# Minibinder mutants against a Streptomyces DUF6415 protein

The target was a DUF6415 family natural product biosynthesis protein from Streptomyces.

Target sequence: MGDSLRKSFIEDGVDEVLERILGWGAATLSPEETRNLVRALRPCLWPLVTDALHGAKGRPDDFLRQLVGAAFRLDAQGAATEFVPNESYARLLASLVSDLLDVVGDTADRGSA

Starting binder: SLEDFEEEESERELRSLLKVLKKLFKYFKKQEKSSPDVRLFLIDFFREELKEFDEGNPIVKAIYKLLDEYEEYAEEKKKKN

Modelled complex:
């Protein structure tokens, strides 16, 4: 388990990794970086969806509903037997995780419960 | 052929959705933080997402049965809180 990207993601800041990947002019991902990123981000989807839905008290707005649908379809694509992650998939996954983090962060900042 | 490819792709999609749902329900049973209301919302959400598929398909029927079973589980947890 020599995945320094995954370890950094957990310990030092998801935001920094996501900004590197999602920014305009972002460096191209190698196949190894792509695989490591997908491996690190896919397990975050349902915990983040659950946290976001909890903040919305089970009554999400249209935007959050769209994020839940995207999480379902991206996770299903990644679960396919012949799935091979590519840079495009990794970028979509990172964008989704970033959006979910924003939703979770906005709820916490506003103190709406 | 293209028709064979499309049929294989659709069947693989349904199997992947079933795999995801089985893993999600295992995850939700372990997660004590998730409220029953969030679990019930997700069950209804998945039912709506599956309406575009043929209800006669055995995999679709298996998914709906799994959702029904998990809904009963989530309703029991909600009443126990």
């Amino acid at each position: 388990m020599g995945d320094s990207l995954r370890k950094s993601f957990i310990e030092d800041g998801v935001d920094e990794v996501l900004e590197r990947i999602l920014g305009w002019g972002a460096a191209t991902l190698s196949p190894e970086e792509t695989r490591n990123l997908v491996r690190a981000l896919r397990p975050c989807l349902w915990p983040l969806v659950t946290d976001a839905l909890h903040g919305a008290k089970g009554r999400p707005d249209d935007f959050l509903r769209q994020l839940v649908g995207a999480a379902f379809r991206l996770d299903a694509q990644g679960a396919a037997t012949e799935f091979v992650p590519n840079e495009s998939y990794a970028r979509l996954l990172a964008s989704l995780v970033s959006d979910l983090l924003d939703v979770v962060g906005d709820t916490a900042d506003r103190g709406s419960a | 052929s293209l028709e064979d490819f499309e049929e294989e792709e659709s069947e693989r999609e349904l199997r992947s959705l079933l795999k995801v749902l089985k893993k999600l329900f295992k995850y939700f049973k372990k997660q004590e933080k998730s409220s029953p209301d969030v679990r019930l919302f997700l069950i209804d959400f998945f039912r709506e997402e599956l309406k575009e598929f043929d209800e006669g398909n055995p995999i679709v029927k298996a998914i709906y049965k799994l959702l029904d079973e998990y809904e009963e589980y989530a309703e029991e947890k909600k009443k126990k809180n």

All structures and outcomes below were computationally predicted, and none was tested experimentally.

## Mutant 1

The binder swaps p.Ser16Phe + p.Val20Lys + p.Phe28His + p.Phe45Tyr were predicted to be severely damaging. No reliable binding pose emerged. In the starting binder's first helix, Ser16 lay against target Ala76, and Val20 against target Phe72, Asp75 and Ala76. Added bulk and a buried charge may have disrupted this patch, though no swap was isolated.

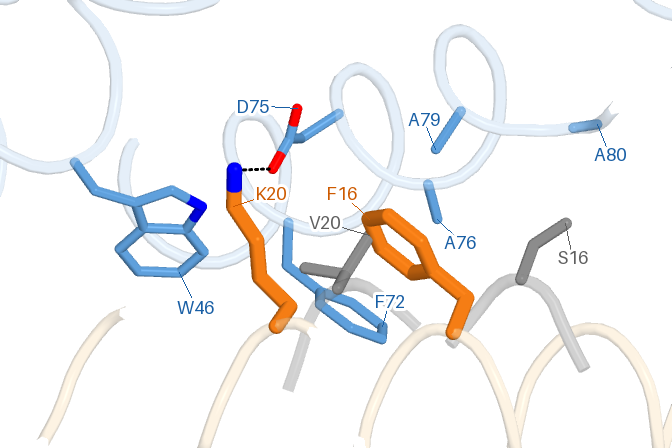
Swaps p.Val20Lys + p.Ser16Phe near target Phe72, Asp75 and Ala76, with old side chains gray, new ones orange and target residues blue. In every panel, a dashed line is a polar contact in that particular model; the discussion ignores those that don't recur across predictions.

## Mutant 2

The combination p.Arg12Thr + p.Lys19Ile + p.Ser34Pro + p.Lys65Arg was predicted to be tolerated, with little net change. The binder lost Arg12's salt bridge to target Glu82 and Lys19's hydrogen bond to target Thr81, while its new loop residue Pro34 settled against target Thr50. Either those polar links mattered little or the gain offset them. The starting binder remained the current lead.

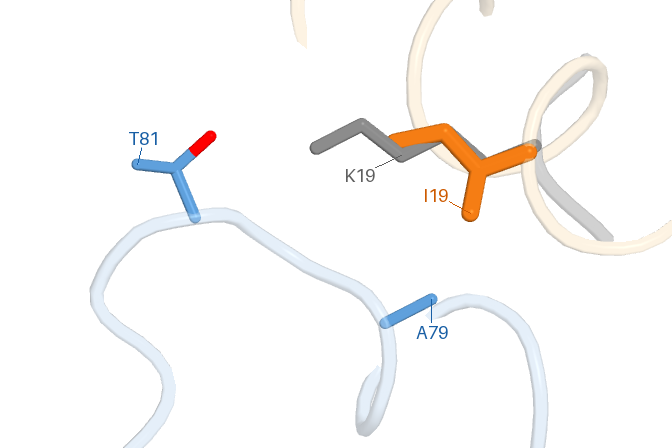
Swap p.Lys19Ile beside target Ala79 and Thr81.

## Mutant 3

Heavy damage was predicted for p.Val20Ile + p.Leu24Ile + p.Phe41Tyr + p.Phe46Leu. Binder Leu24 had rested on target Trp46, and binder Phe41 and Phe46, in the second helix, on target Leu53 and Phe72 respectively. The swaps were chemically mild, yet the pose became uncertain, suggesting that shape mattered as well as hydrophobicity.

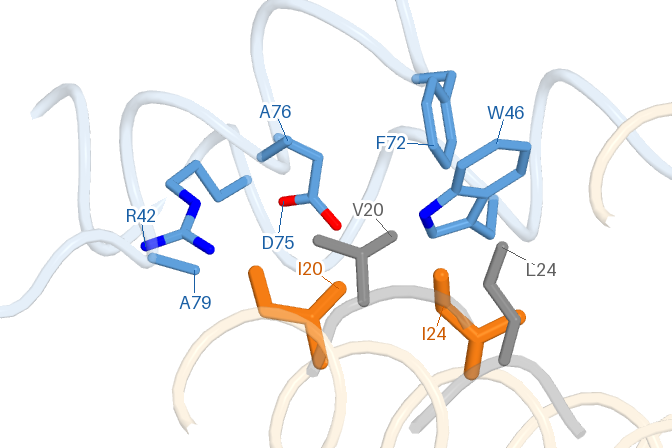
Swaps p.Val20Ile + p.Leu24Ile near target Trp46, Phe72 and Ala76.

## Mutant 4

The set p.Val20Ile + p.Leu24Met + p.Val38Gln + p.Phe41Gln was predicted to be highly damaging. Binder Val38 and Phe41 had both covered target Leu53. Polar glutamines would be poor partners for that leucine, which may explain why no dependable placement was found.

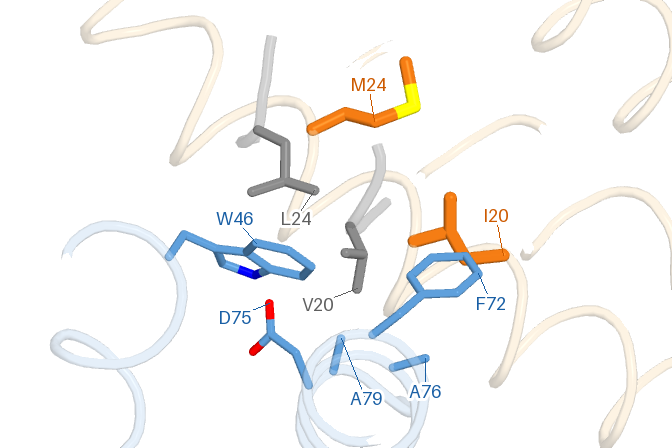
Swaps p.Val20Ile + p.Leu24Met, overlaid on the earlier pose, near target Trp46 and Phe72.

## Mutant 5

For p.Leu24Val + p.Tyr27Asn + p.Val38Met + p.Phe46Leu, the prediction was severe damage. The binder had no convincing docked position. Three swaps shrank side chains that had met target Trp46, Pro47 and Phe72, possibly leaving gaps, while methionine lengthened the one beside target Leu53 and His54.

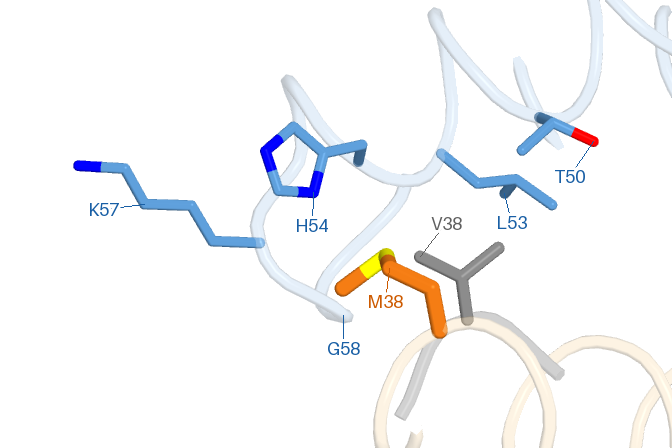
Swap p.Val38Met near target Leu53 and His54.

## Mutant 6

The swaps p.Leu21Ile + p.Tyr27Trp + p.Phe28Trp + p.Phe41Met were predicted to be very damaging. Binder Leu21 had touched target Phe72, and the binder's Phe41 ring had spanned target Leu53, Pro60 and Arg65. Losing that ring or accommodating two tryptophans could have hurt, but the pose was too uncertain to tell.

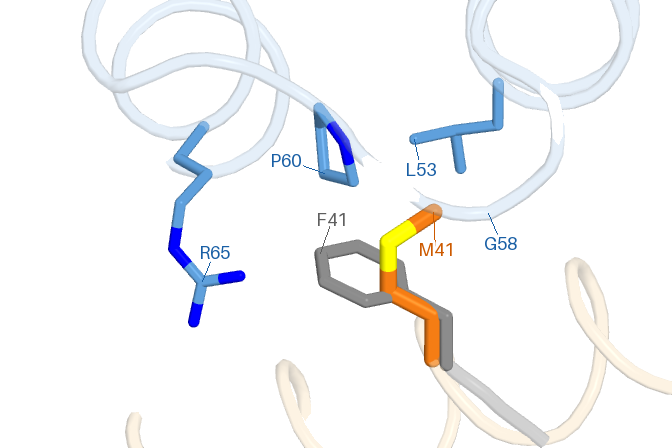
Swap p.Phe41Met among target Leu53, Pro60 and Arg65.

## Mutant 7

Clear, though more moderate, damage was predicted for p.Leu17Phe + p.Tyr27His + p.Leu42Phe + p.Glu52Lys. Binder Phe42 reached target Val49 as well as Leu53, and binder Phe45 gained target Phe72. However, binder positions 17 and 21 both left that ring, and position 27 left target Pro47. Gains on the second helix apparently could not repay losses on the first.

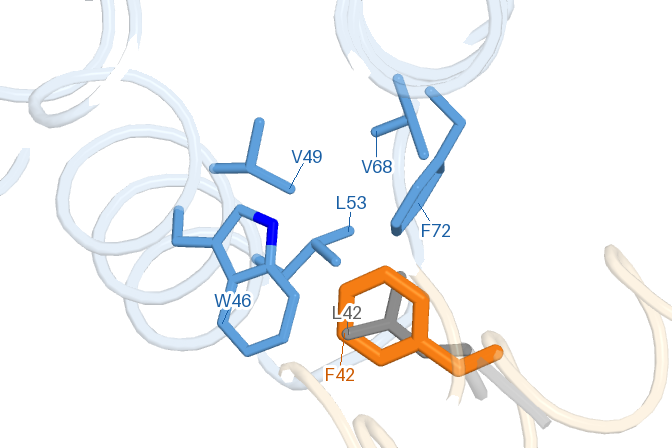
Swap p.Leu42Phe near target Val49 and Leu53.

## Mutant 8

The set p.Ser10Ile + p.Phe28Leu + p.Ser35Asp + p.Glu55Pro was predicted to be strongly advantageous. In the binder's loop, Ser35 had only grazed target His54, whereas Asp35 lay against it and formed a hydrogen bond, as a carboxylate readily can with histidine. Binder position 28 still just brushed target Thr50, and positions 10 and 55 made no lasting contact. The new bond was a plausible contributor but was not isolated. This mutant became the current lead, carrying all four swaps forward.

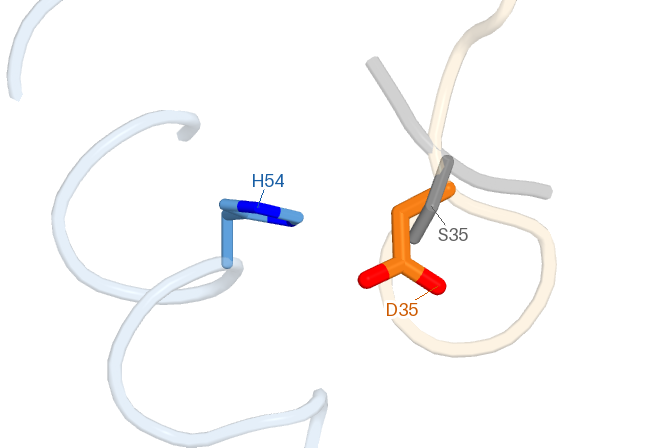
Swap p.Ser35Asp beside target His54.

## Mutant 9

Against the new lead, p.Leu17Gln + p.Tyr27Glu + p.Phe41Val + p.Leu42Val was predicted to be severely damaging. No trustworthy pose remained. Polar groups replaced the binder's contacts with target Phe72 and Pro47, and two short valines probably could not cover target Leu53 as their predecessors had.

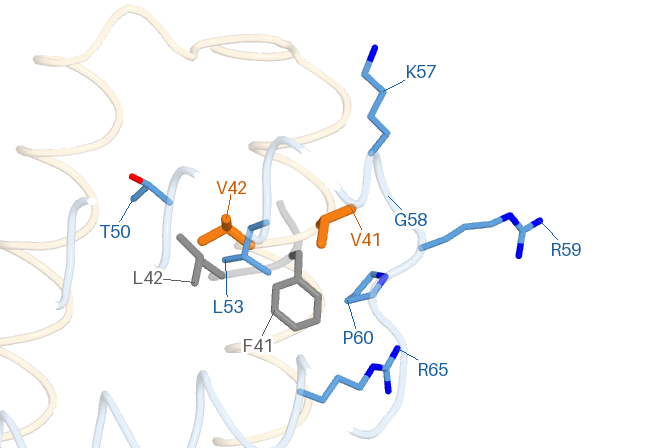
Swaps p.Phe41Val + p.Leu42Val near target Leu53, Pro60 and Arg65.

## Mutant 10

The prediction for p.Leu24Val + p.Leu28Phe + p.Glu49Asp + p.Glu52Asp was heavy damage. Binder Glu49 and Glu52 had both formed salt bridges with target Arg73. Asp49 kept its bridge, but Asp52 did not, perhaps for lack of reach. Binder Val24 still met target Trp46, and Phe28 leaned on target Thr50, so the contacts did not fully explain so large a decline.

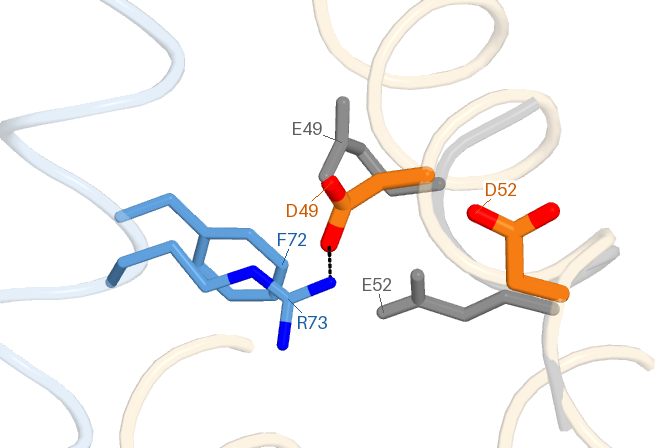
Swaps p.Glu49Asp + p.Glu52Asp near target Phe72 and Arg73.

## Mutant 11

The swaps p.Glu8Arg + p.Lys23Asn + p.Ile43Val + p.Pro58Lys were predicted to be plainly advantageous. Binder Lys23 had formed a salt bridge with target Asp75 but also sat near the positive target Arg42. Neutral Asn23 engaged neither, so relief of repulsion may have outweighed the lost bridge. The other positions had no persistent target contact, though removing proline from the third helix might have steadied the fold. With all four swaps retained, this became the current lead.

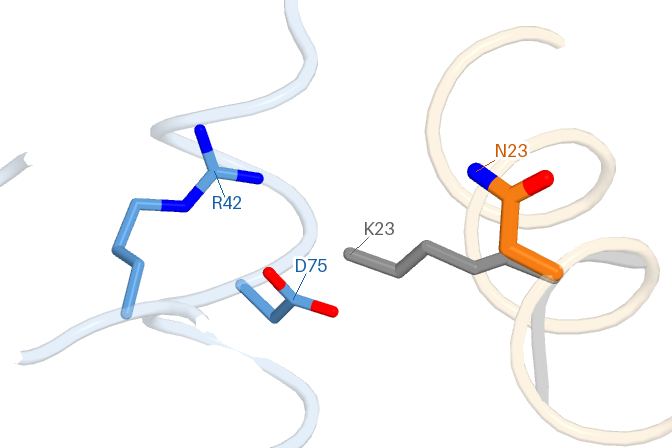
Swap p.Lys23Asn near target Arg42 and Asp75.

## Mutant 12

Severe damage was predicted for p.Lys19Met + p.Val20His + p.Tyr27Asn + p.Lys33Leu. The binder shifted. Its His20 hydrogen-bonded to the backbone of target Ala76 but lost valine's contacts with target Trp46 and Asp75. Binder Met19 could not keep lysine's bond to the target Ala79 backbone, Asn27 left target Pro47, and binder Phe46 left target Trp46. New contacts with target Thr50, from binder Leu33 and Val38, evidently did not compensate.

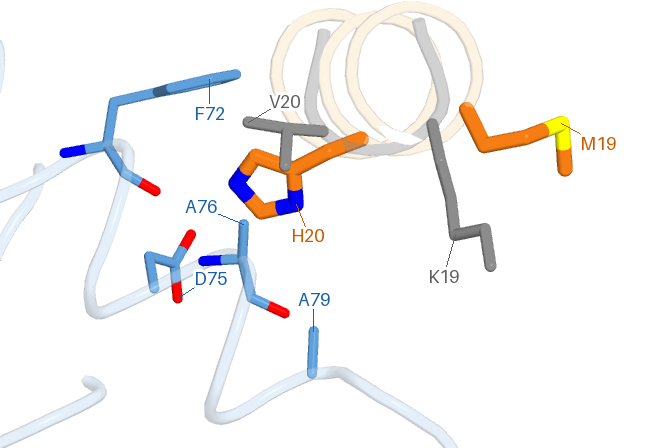
Swaps p.Val20His + p.Lys19Met near target Phe72, Ala76 and Ala79, with the old binder overlaid on the new pose.

## Mutant 13

The combination p.Lys19Met + p.Leu24Glu + p.Tyr27Arg + p.Leu42Met was predicted to be highly damaging. Its placement was unresolved. Charges now occupied the binder positions that had faced target Trp46 and Pro47, where shedding water would probably be costly.

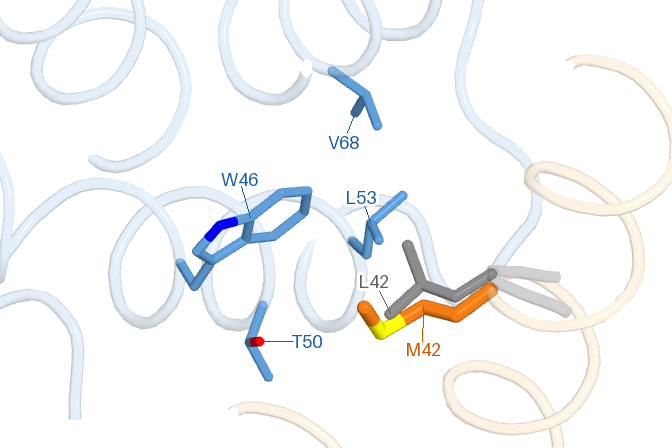
Swap p.Leu42Met near target Trp46 and Leu53.

## Mutant 14

For p.Leu24Phe + p.Tyr27Phe + p.Asp35Glu + p.Phe45Leu, major damage was predicted. Binder Phe24 reached target Phe72 as well as Trp46, but Phe27 lost target Pro47. Binder Leu45 kept target Val68 while losing Gly69, whose exposed backbone may suit a flat ring better. Binder position 35 only skimmed target His54, both before and after.

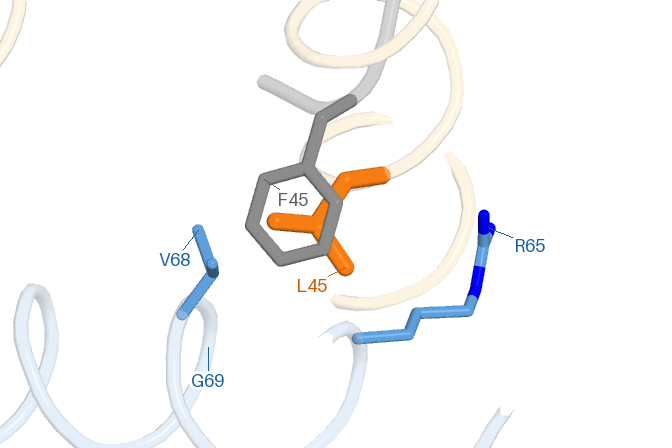
Swap p.Phe45Leu near target Val68 and Gly69.

## Mutant 15

The swaps p.Ser16Glu + p.Val20Trp + p.Val38Glu + p.Phe46Tyr were predicted to be severely damaging. No credible pose was obtained. Tryptophan was probably too large for valine's niche among target Trp46, Phe72, Asp75 and Ala76, and the glutamates brought charge to positions facing target Ala76 and Leu53.

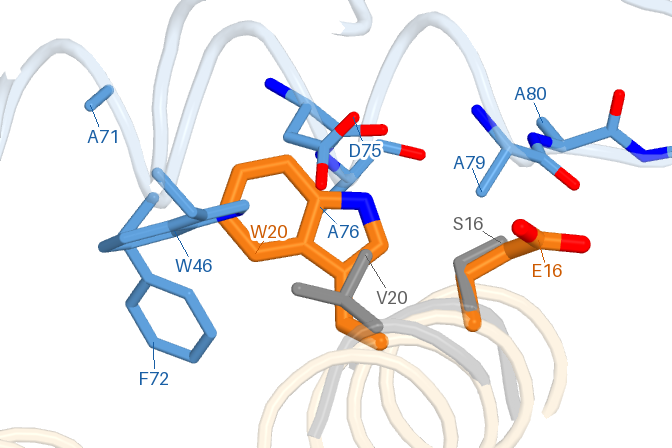
Swaps p.Val20Trp + p.Ser16Glu, overlaid on the earlier pose, near target Trp46, Phe72 and Ala76.

## Mutant 16

Heavy damage was predicted for p.Val20Pro + p.Asp37Tyr + p.Phe41Trp + p.Phe46Ile. The binder could not be placed with confidence. Proline may have distorted its first helix at a central contact, while the other swaps reshaped the second helix where it had met target Leu53, Trp46 and Phe72.

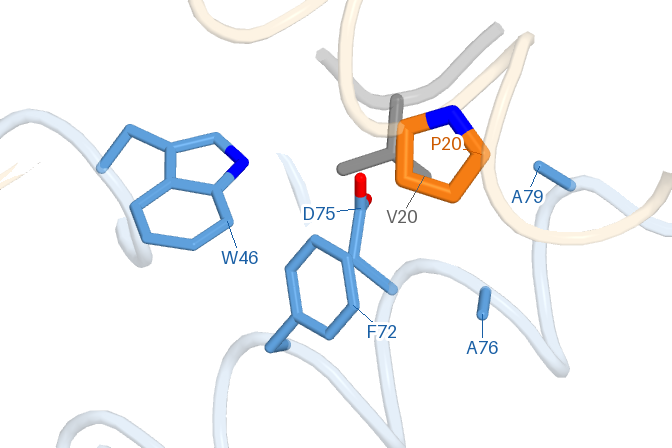
Swap p.Val20Pro near target Trp46, Phe72 and Ala76.

## Mutant 17

The set p.Lys19Arg + p.Phe41Gln + p.Phe45Gly + p.Phe46Lys was predicted to be very damaging. It removed three binder rings that together had covered target Trp46, Leu53, Pro60, Val68 and Phe72. Losing so much nonpolar surface was the likely reason that no well-defined pose survived.

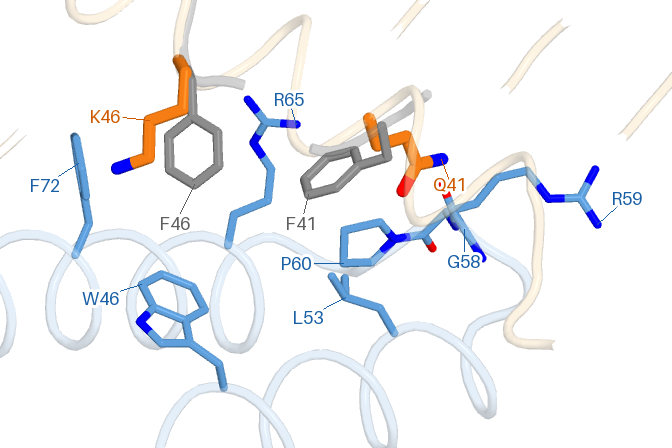
Swaps p.Phe41Gln + p.Phe46Lys, overlaid on the earlier pose, near target Trp46, Leu53 and Phe72.

## Final design and target preferences

Mutant 11, which included the swaps of mutant 8, was the best design overall. It was predicted to be far better than the starting binder, with a confidently modelled interface.

Final binder: SLEDFEEREIERELRSLLKVLKNLFKYLKKQEKSDPDVRLFLVDFFREELKEFDPGNKIVKAIYKLLDEYEEYAEEKKKKN

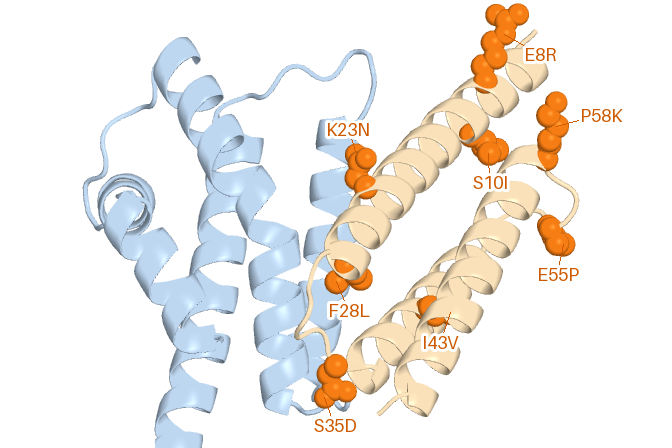
The final complex, with the target pale blue, the binder pale orange and side chains that differ from the start as orange spheres.

The predictions favored keeping a closely fitted hydrophobic face across two helices, although grouped swaps left individual requirements uncertain. Target Trp46 and Phe72 were covered by the binder's compact Val20, leucines at 17, 21 and 24, and Phe46. Target Leu53 was met by binder Val38, Phe41 and Leu42. Binder rings at 27 and 45 covered target Pro47 and Val68/Gly69 respectively, and the small binder Ser16 fitted against target Ala76.

At the rim, the predictions favored designs with binder Asp35 near target His54, a neutral residue at binder position 23 near target Arg42, and binder glutamates at 49 and 52 within reach of target Arg73. They disfavored charge, polar groups or proline in the hydrophobic face, and even conservative changes in size there. Every mutant that replaced binder Val20, Leu24, Tyr27, Phe41, Phe45 or Phe46 was predicted to be damaging.